# Mutating a minibinder against Der f 2

The target is the mite group 2 allergen Der f 2, from Dermatophagoides farinae.

Target sequence: DQVDVKDCANNEIKKVMVDGCHGSDPCIIHRGKPFTLEALFDANQNTKTAKIEIKASLDGLEIDVPGIDTNACHFMKCPLVKGQQYDIKYTWNVPKIAPKSENVVVTVKLIGDNGVLACAIATHGKIRD

Starting binder: SLIENEEEEEQLYFIFKLFLKYVEKKKMPISKDSFKEFFKKFLGDDDNSEEEADIFYKEFLKFLKNN

A model of the two together, with the target as the first chain:
Amino acid sequence: DQVDVKDCANNEIKKVMVDGCHGSDPCIIHRGKPFTLEALFDANQNTKTAKIEIKASLDGLEIDVPGIDTNACHFMKCPLVKGQQYDIKYTWNVPKIAPKSENVVVTVKLIGDNGVLACAIATHGKIRD
Amino acid sequence: SLIENEEEEEQLYFIFKLFLKYVEKKKMPISKDSFKEFFKKFLGDDDNSEEEADIFYKEFLKFLKNN
């Protein structure tokens, strides 16, 4: 279902979807299982490339998330045309030994040839078994 | 064995870097005891967790020596 995120750019993101999650309710990320996120956003630029930048915080400790494919064009159709809407869908295979946390904050940016494409902050995630 | 491939090695080193951040924030010494506290908080608190923490700590000491 649709989940609530905080915008950190210019409201390019129109919708974020996570199966088994809704609104501002706790959204459980299960260790050792896949986690799939889908987002709809309006392109604010013409760009041939798109890079994913992720920063996460677990219980207030900032970390770089390992194992992320940062080429967003693997998960949506590039090039992007300014003014058009795009759908990006990413599945993360959560490691079995991922740290557990009840306070997960994730900031995700998409970066194009001419600057930030989109930015969202998610604050409702929990990493559990 | 804790490390069977490059991907598992990357995840293990990520855990050790998180431990270093944890002790720094909490102003704790790097020790077997602080690692056990960290392990219980982030990785597991079941019946086998203390034994698993000992195994991970030995790997952490190797990580420190090589890095």

All structures and binding outcomes here are computed predictions, with no measured affinities behind them.

## Helices 1 and 2 against the target's loops

Step 1. The starting binder is the first template, the design to beat. Its E10 rests on the target's P66, and its L18 on the target's L61 and P99. What do E10V and L18W, both in helix 1, do?

Result: The mutant is predicted to bind far worse and cannot be placed reliably on the target. Tryptophan may be too bulky for the space leucine fills, though E10V could also contribute.

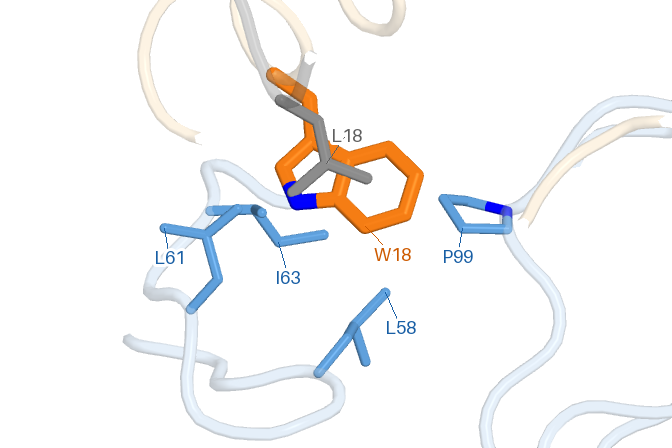
L18W, with the old side chain in gray, the new one in orange, and target residues L58, L61, I63 and P99 in blue. Dashes in these pictures mark polar contacts in a single prediction; a bond that most other predictions lack is treated as absent in the text.

Step 2. The binder's K25 hydrogen-bonds to the target's G60 backbone and touches its L61. In helix 2, F42 lies against target D59, L61 and P99 and shares a backbone hydrogen bond with K100. How do K25F and F42H fare?

Result: They are predicted to be strongly deleterious, and no dependable complex emerges. Phenylalanine lacks lysine's hydrogen-bond donor, and polar histidine probably suits the leucine and proline surface poorly.

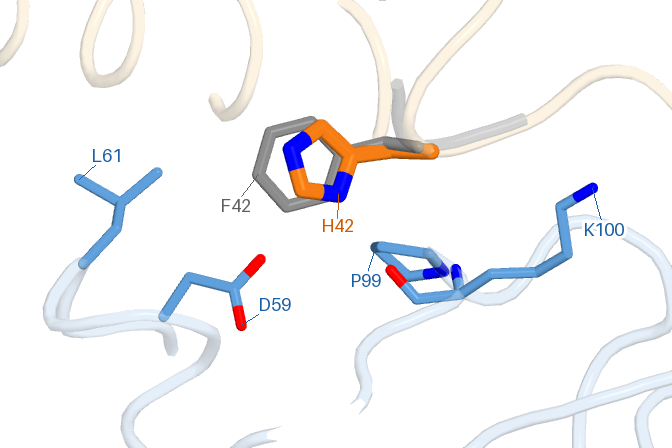
F42H beside target D59, L61, P99 and K100.

Step 3. The binder's Q11 touches target P95 and I97, while the backbone of its L43 hydrogen-bonds to target R31. What happens with Q11Y and L43Y?

Result: Predicted binding is worse. Y11 adds target P66, and Y43 trades the R31 bond for one to the target's I97 backbone, while lying against I97, A98 and P99. Losing the link to R31 may outweigh the extra packing.

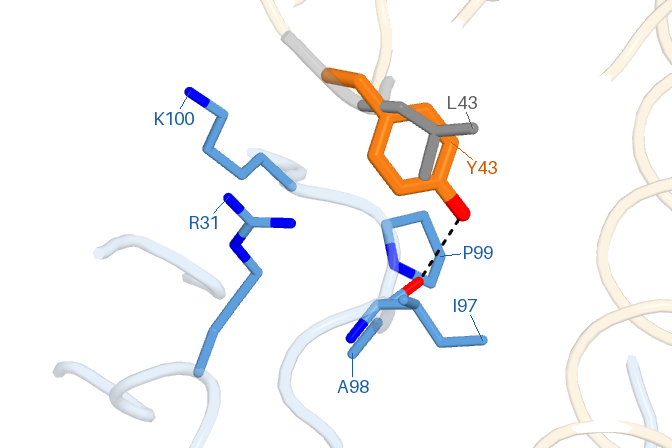
L43Y with target R31 and I97 through K100.

Step 4. The binder's L18 and Y22 both meet target L61, and L18 also reaches P99. What comes of L18M with Y22W?

Result: The pair is predicted to be neutral, so the template stays. M18 adds target L58 and I63, and W22 keeps L61. Binder F14 gains target D64, while binder K21 loses target E62. This patch seems to accept other hydrophobic side chains, with flexible methionine perhaps fitting position 18 more easily than tryptophan.

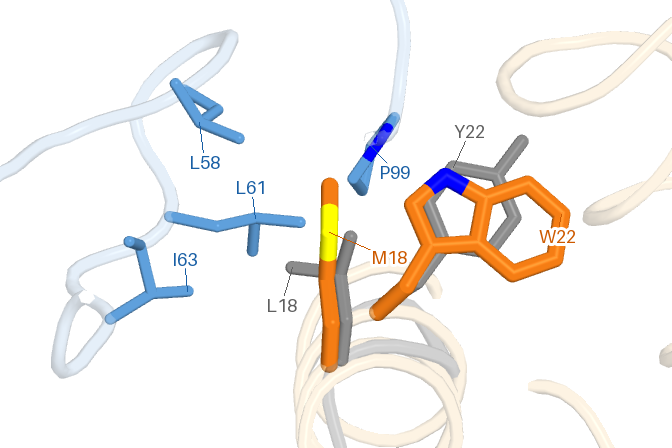
L18M and Y22W near target L58, L61, I63 and P99.

Step 5. The binder's E10 and I15 sit against the target's P66 and P99, respectively. What is the effect of E10Q and I15R?

Result: This design is predicted to bind much worse, and its position on the target is uncertain. Arginine plausibly brings a charge where a nonpolar side chain should cover proline, but its effect is not separated from that of E10Q.

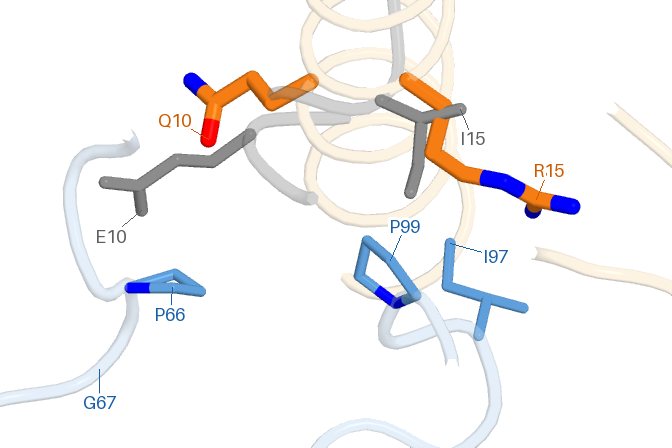
I15R and E10Q with target P66, G67, I97 and P99.

Step 6. The binder's F14 covers target I63, P66 and P99, and its L43 backbone bonds to target R31. What about F14L and L43K?

Result: Together they are predicted to be deleterious. L14 keeps the same partners. K43 hydrogen-bonds to the target's I97 backbone but places a positive charge near R31, so repulsion is a likely cost.

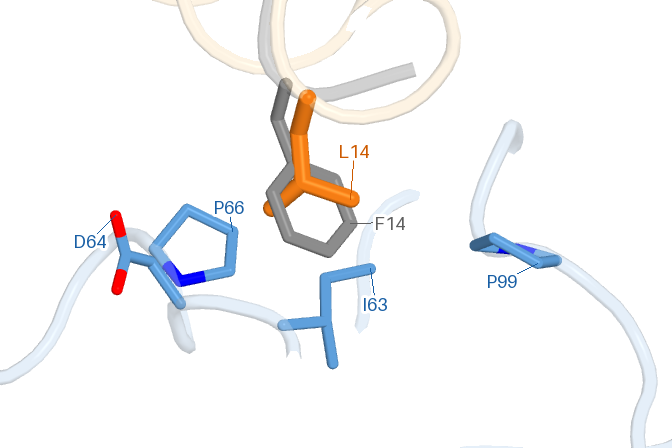
F14L facing target I63, D64, P66 and P99.

Step 7. The binder's K21 leans on target E62, and its L43 is linked to target R31. How does the design respond to K21N and L43D?

Result: Predicted binding falls sharply, with no trustworthy placement. Aspartate might be expected to suit a nearby arginine, so suspicion falls on removing the positive lysine beside acidic E62, although either mutation could be responsible.

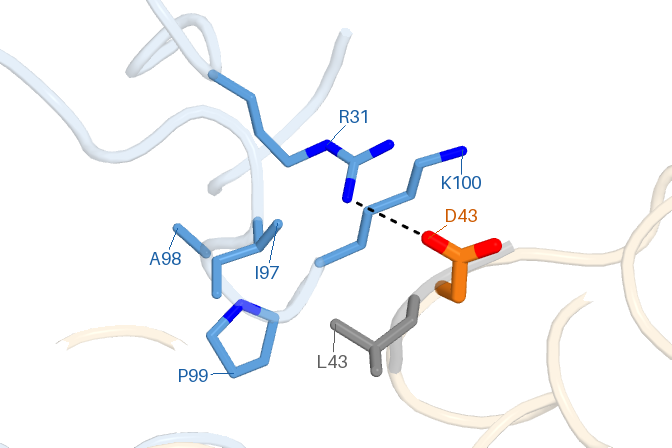
L43D near target R31 and I97 through K100.

Step 8. The binder's Q11 contacts target P95 and I97, and its K21 contacts target E62. What follows from Q11S and K21M?

Result: The mutant is predicted to bind far worse. S11 keeps its partners, M21 touches target E62 and I63, and binder L12 gains target I97. These contacts do not explain the drop, though the lost lysine charge may matter.

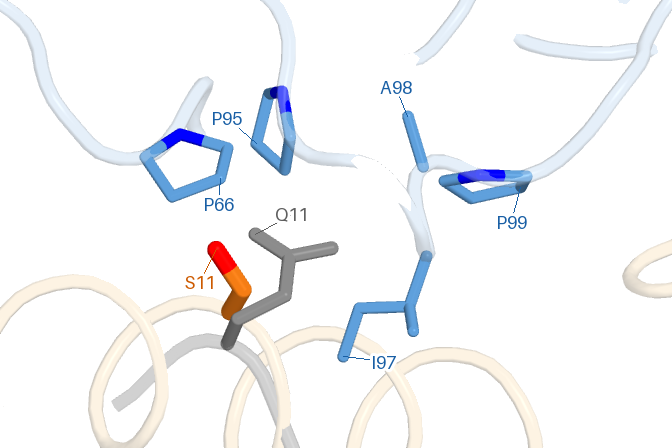
Q11S with target P66, P95, I97, A98 and P99.

## Behind the contact face

Step 9. The binder's V23, in helix 1, and I55, in helix 3, make no lasting contact with the target. Do V23A and I55L matter?

Result: They are predicted to be neutral and are not kept. Neither new residue engages the target, and the fold presumably tolerates these modest nonpolar swaps.

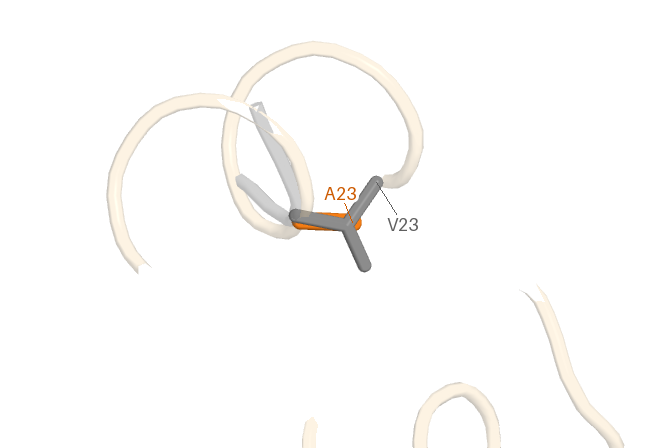
V23A, with no target residue close enough to draw.

## Around the target's R31, acidic loop and prolines

Step 10. The binder's F14 spans target I63, P66 and P99, and its L43 holds target R31 through the backbone. What do F14I and L43N change?

Result: Predicted binding is about the same, and the template stands. I14 exchanges target P99 for D64, N43 hydrogen-bonds to R31, and binder K21 loses target E62. An aromatic ring appears dispensable at position 14.

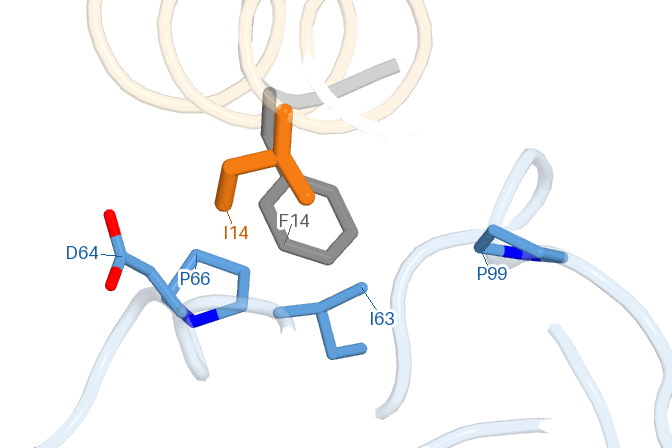
F14I beside target I63, D64, P66 and P99.

Step 11. The binder's K21 lies against target E62, while G44, in the loop after helix 2, only grazes target K100. How do K21D and G44W turn out?

Result: The pair is predicted to be highly deleterious, leaving no reliable model of the complex. D21 could repel target E62, and tryptophan could crowd the binder's loop.

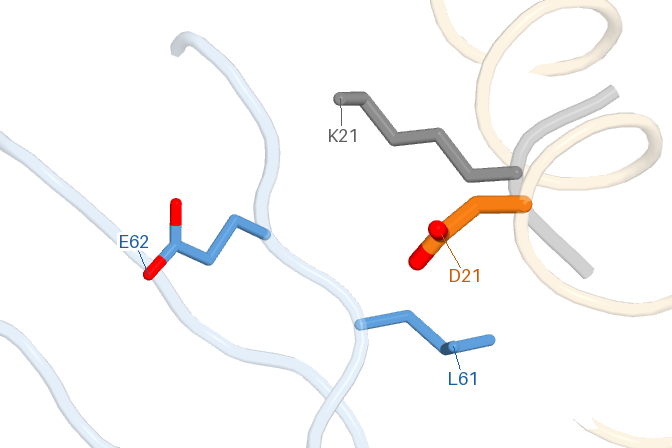
K21D next to target L61 and E62.

Step 12. With binder K21 on target E62, and binder F42 on target D59, L61 and P99, what happens under K21R and F42H?

Result: The design is predicted to bind much worse, with no convincing bound arrangement. Arginine preserves the charge, and F42H also features in step 2, so losing phenylalanine is the likelier cause, though it is never tested alone.

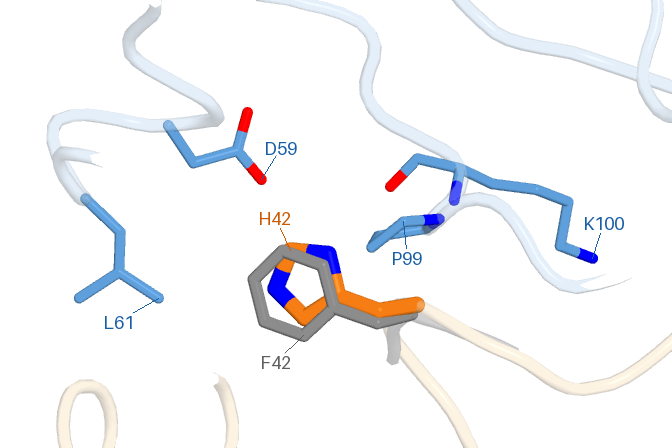
F42H among target D59, L61, P99 and K100.

Step 13. The binder's E10 touches target P66, and its Q11 touches target P95 and I97. What if both become hydrophobic, through E10I and Q11L?

Result: Binding is predicted to be worse. L11 adds target P66, but I10 hardly reaches it, and binder D45 now sits near the target's similarly charged D129. Extra hydrophobicity here apparently does not ensure a better fit.

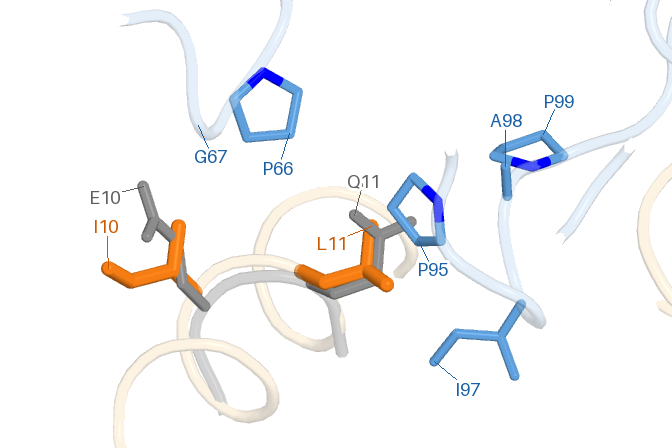
Q11L and E10I near target P66, G67, P95 and I97.

Step 14. The binder's K25 bonds to the target's G60 backbone and touches L61, while its L43 backbone bonds to target R31. What do K25R and L43I bring?

Result: The mutant is predicted to bind better and becomes the template. R25 hydrogen-bonds to the backbones of target D59 and G60 and rests on G60 and L61. I43 keeps the R31 bond and adds target P99. Arginine's multiple donors and isoleucine's branched shape may both help, extending contacts while preserving existing ones.

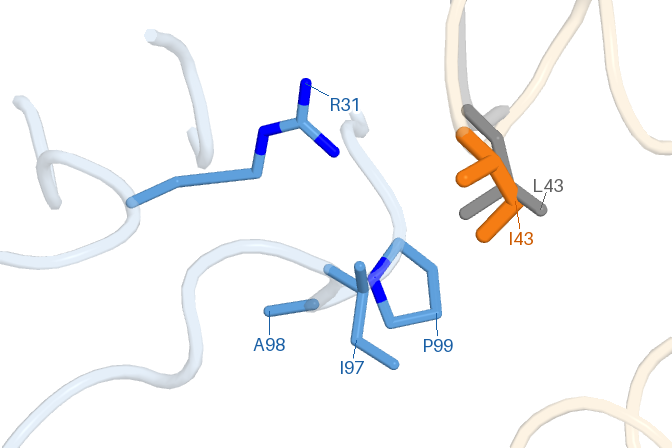
L43I with target R31, I97, A98 and P99.

Step 15. In this template, Q11 meets target P95 and I97, and Y22 meets target L61. How do Q11A and Y22F compare?

Result: They are predicted to be deleterious and are dropped. Both positions keep their partners, and binder F42 picks up target L61. However, binder K21 and R25 lose hydrogen bonds to the backbones of target E62 and D59, respectively, perhaps because helix 1 shifts.

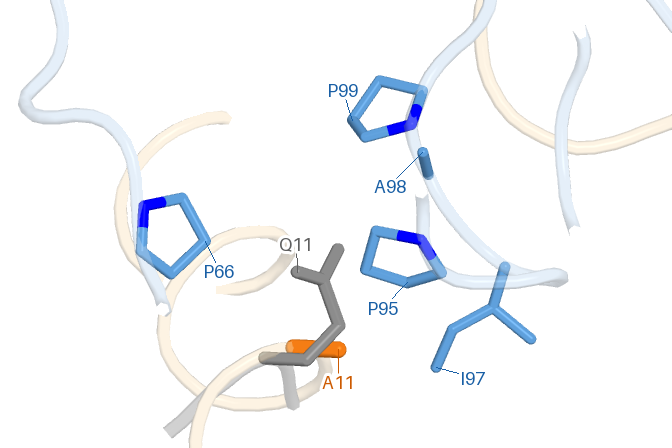
Q11A beside target P66, P95, I97, A98 and P99.

Step 16. The binder's F14 covers target I63, P66 and P99, and its G44 just brushes target K100. What is the outcome of F14A and G44D?

Result: The pair is predicted to be beneficial and joins the template. D44 forms a salt bridge with target R31, despite lying near the target's D129. A14 touches target D64, which now forms a salt bridge with binder K17. Binder I15 picks up target P99, binder Q11 moves from target I97 to P66, and binder K21 loses its bond to the E62 backbone. The smaller alanine may let helix 1 settle differently, and the salt bridges may outweigh the lost packing, but neither mutation can be credited alone.

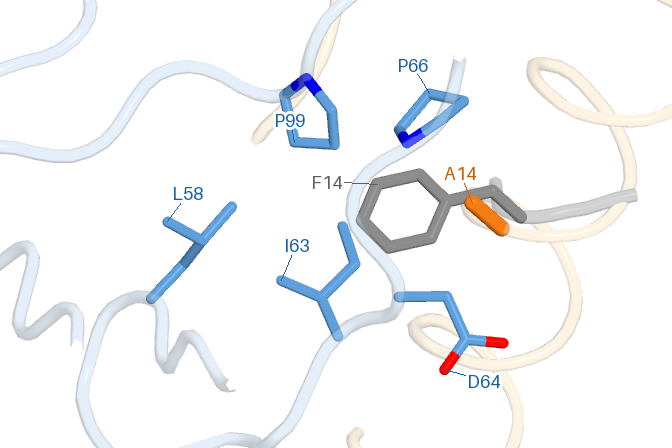
F14A with target L58, I63, D64, P66 and P99.

## The whole interface

The best design comes from step 16 and carries F14A, K25R, L43I and G44D. It is predicted to bind far better than the starting binder, with a confidently modelled interface.

Final binder: SLIENEEEEEQLYAIFKLFLKYVERKKMPISKDSFKEFFKKFIDDDDNSEEEADIFYKEFLKFLKNN

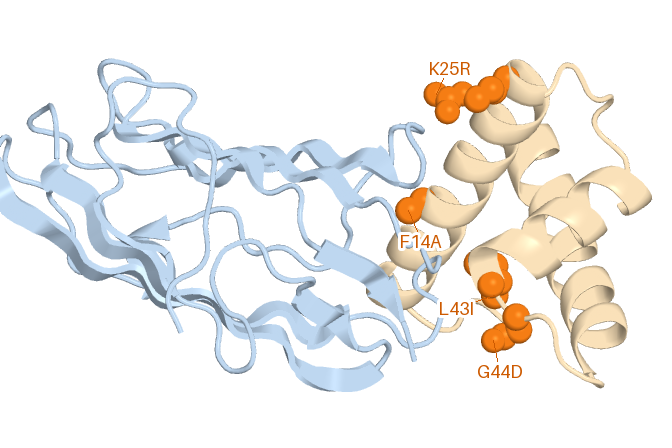
The final complex, with the target in pale blue, the binder in pale orange and the mutated side chains as orange spheres.

The predictions favor nonpolar cover for the target's L61, I63, I97 and P99, supplied by binder I15, L18, Y22, F42 and I43, plus F56 from helix 3. Position 14 can be small, at least alongside D44.

Around that patch, they favor complementary charges: binder K17, K21 and K41 beside target D64, E62 and D59, and binder D44 beside target R31. Arginine suits position 25, where it bonds to the target's backbone, and the backbone bond from I43 to R31 looks worth preserving.

They also favor keeping binder E10, Q11 and K21, since every design replacing one is predicted to bind worse. Because all mutations come in pairs, individual warnings remain inferences, but the predictions argue against arginine at binder position 15, tryptophan at 18 or 44, histidine at 42, and a positive charge at 43 next to the target's R31.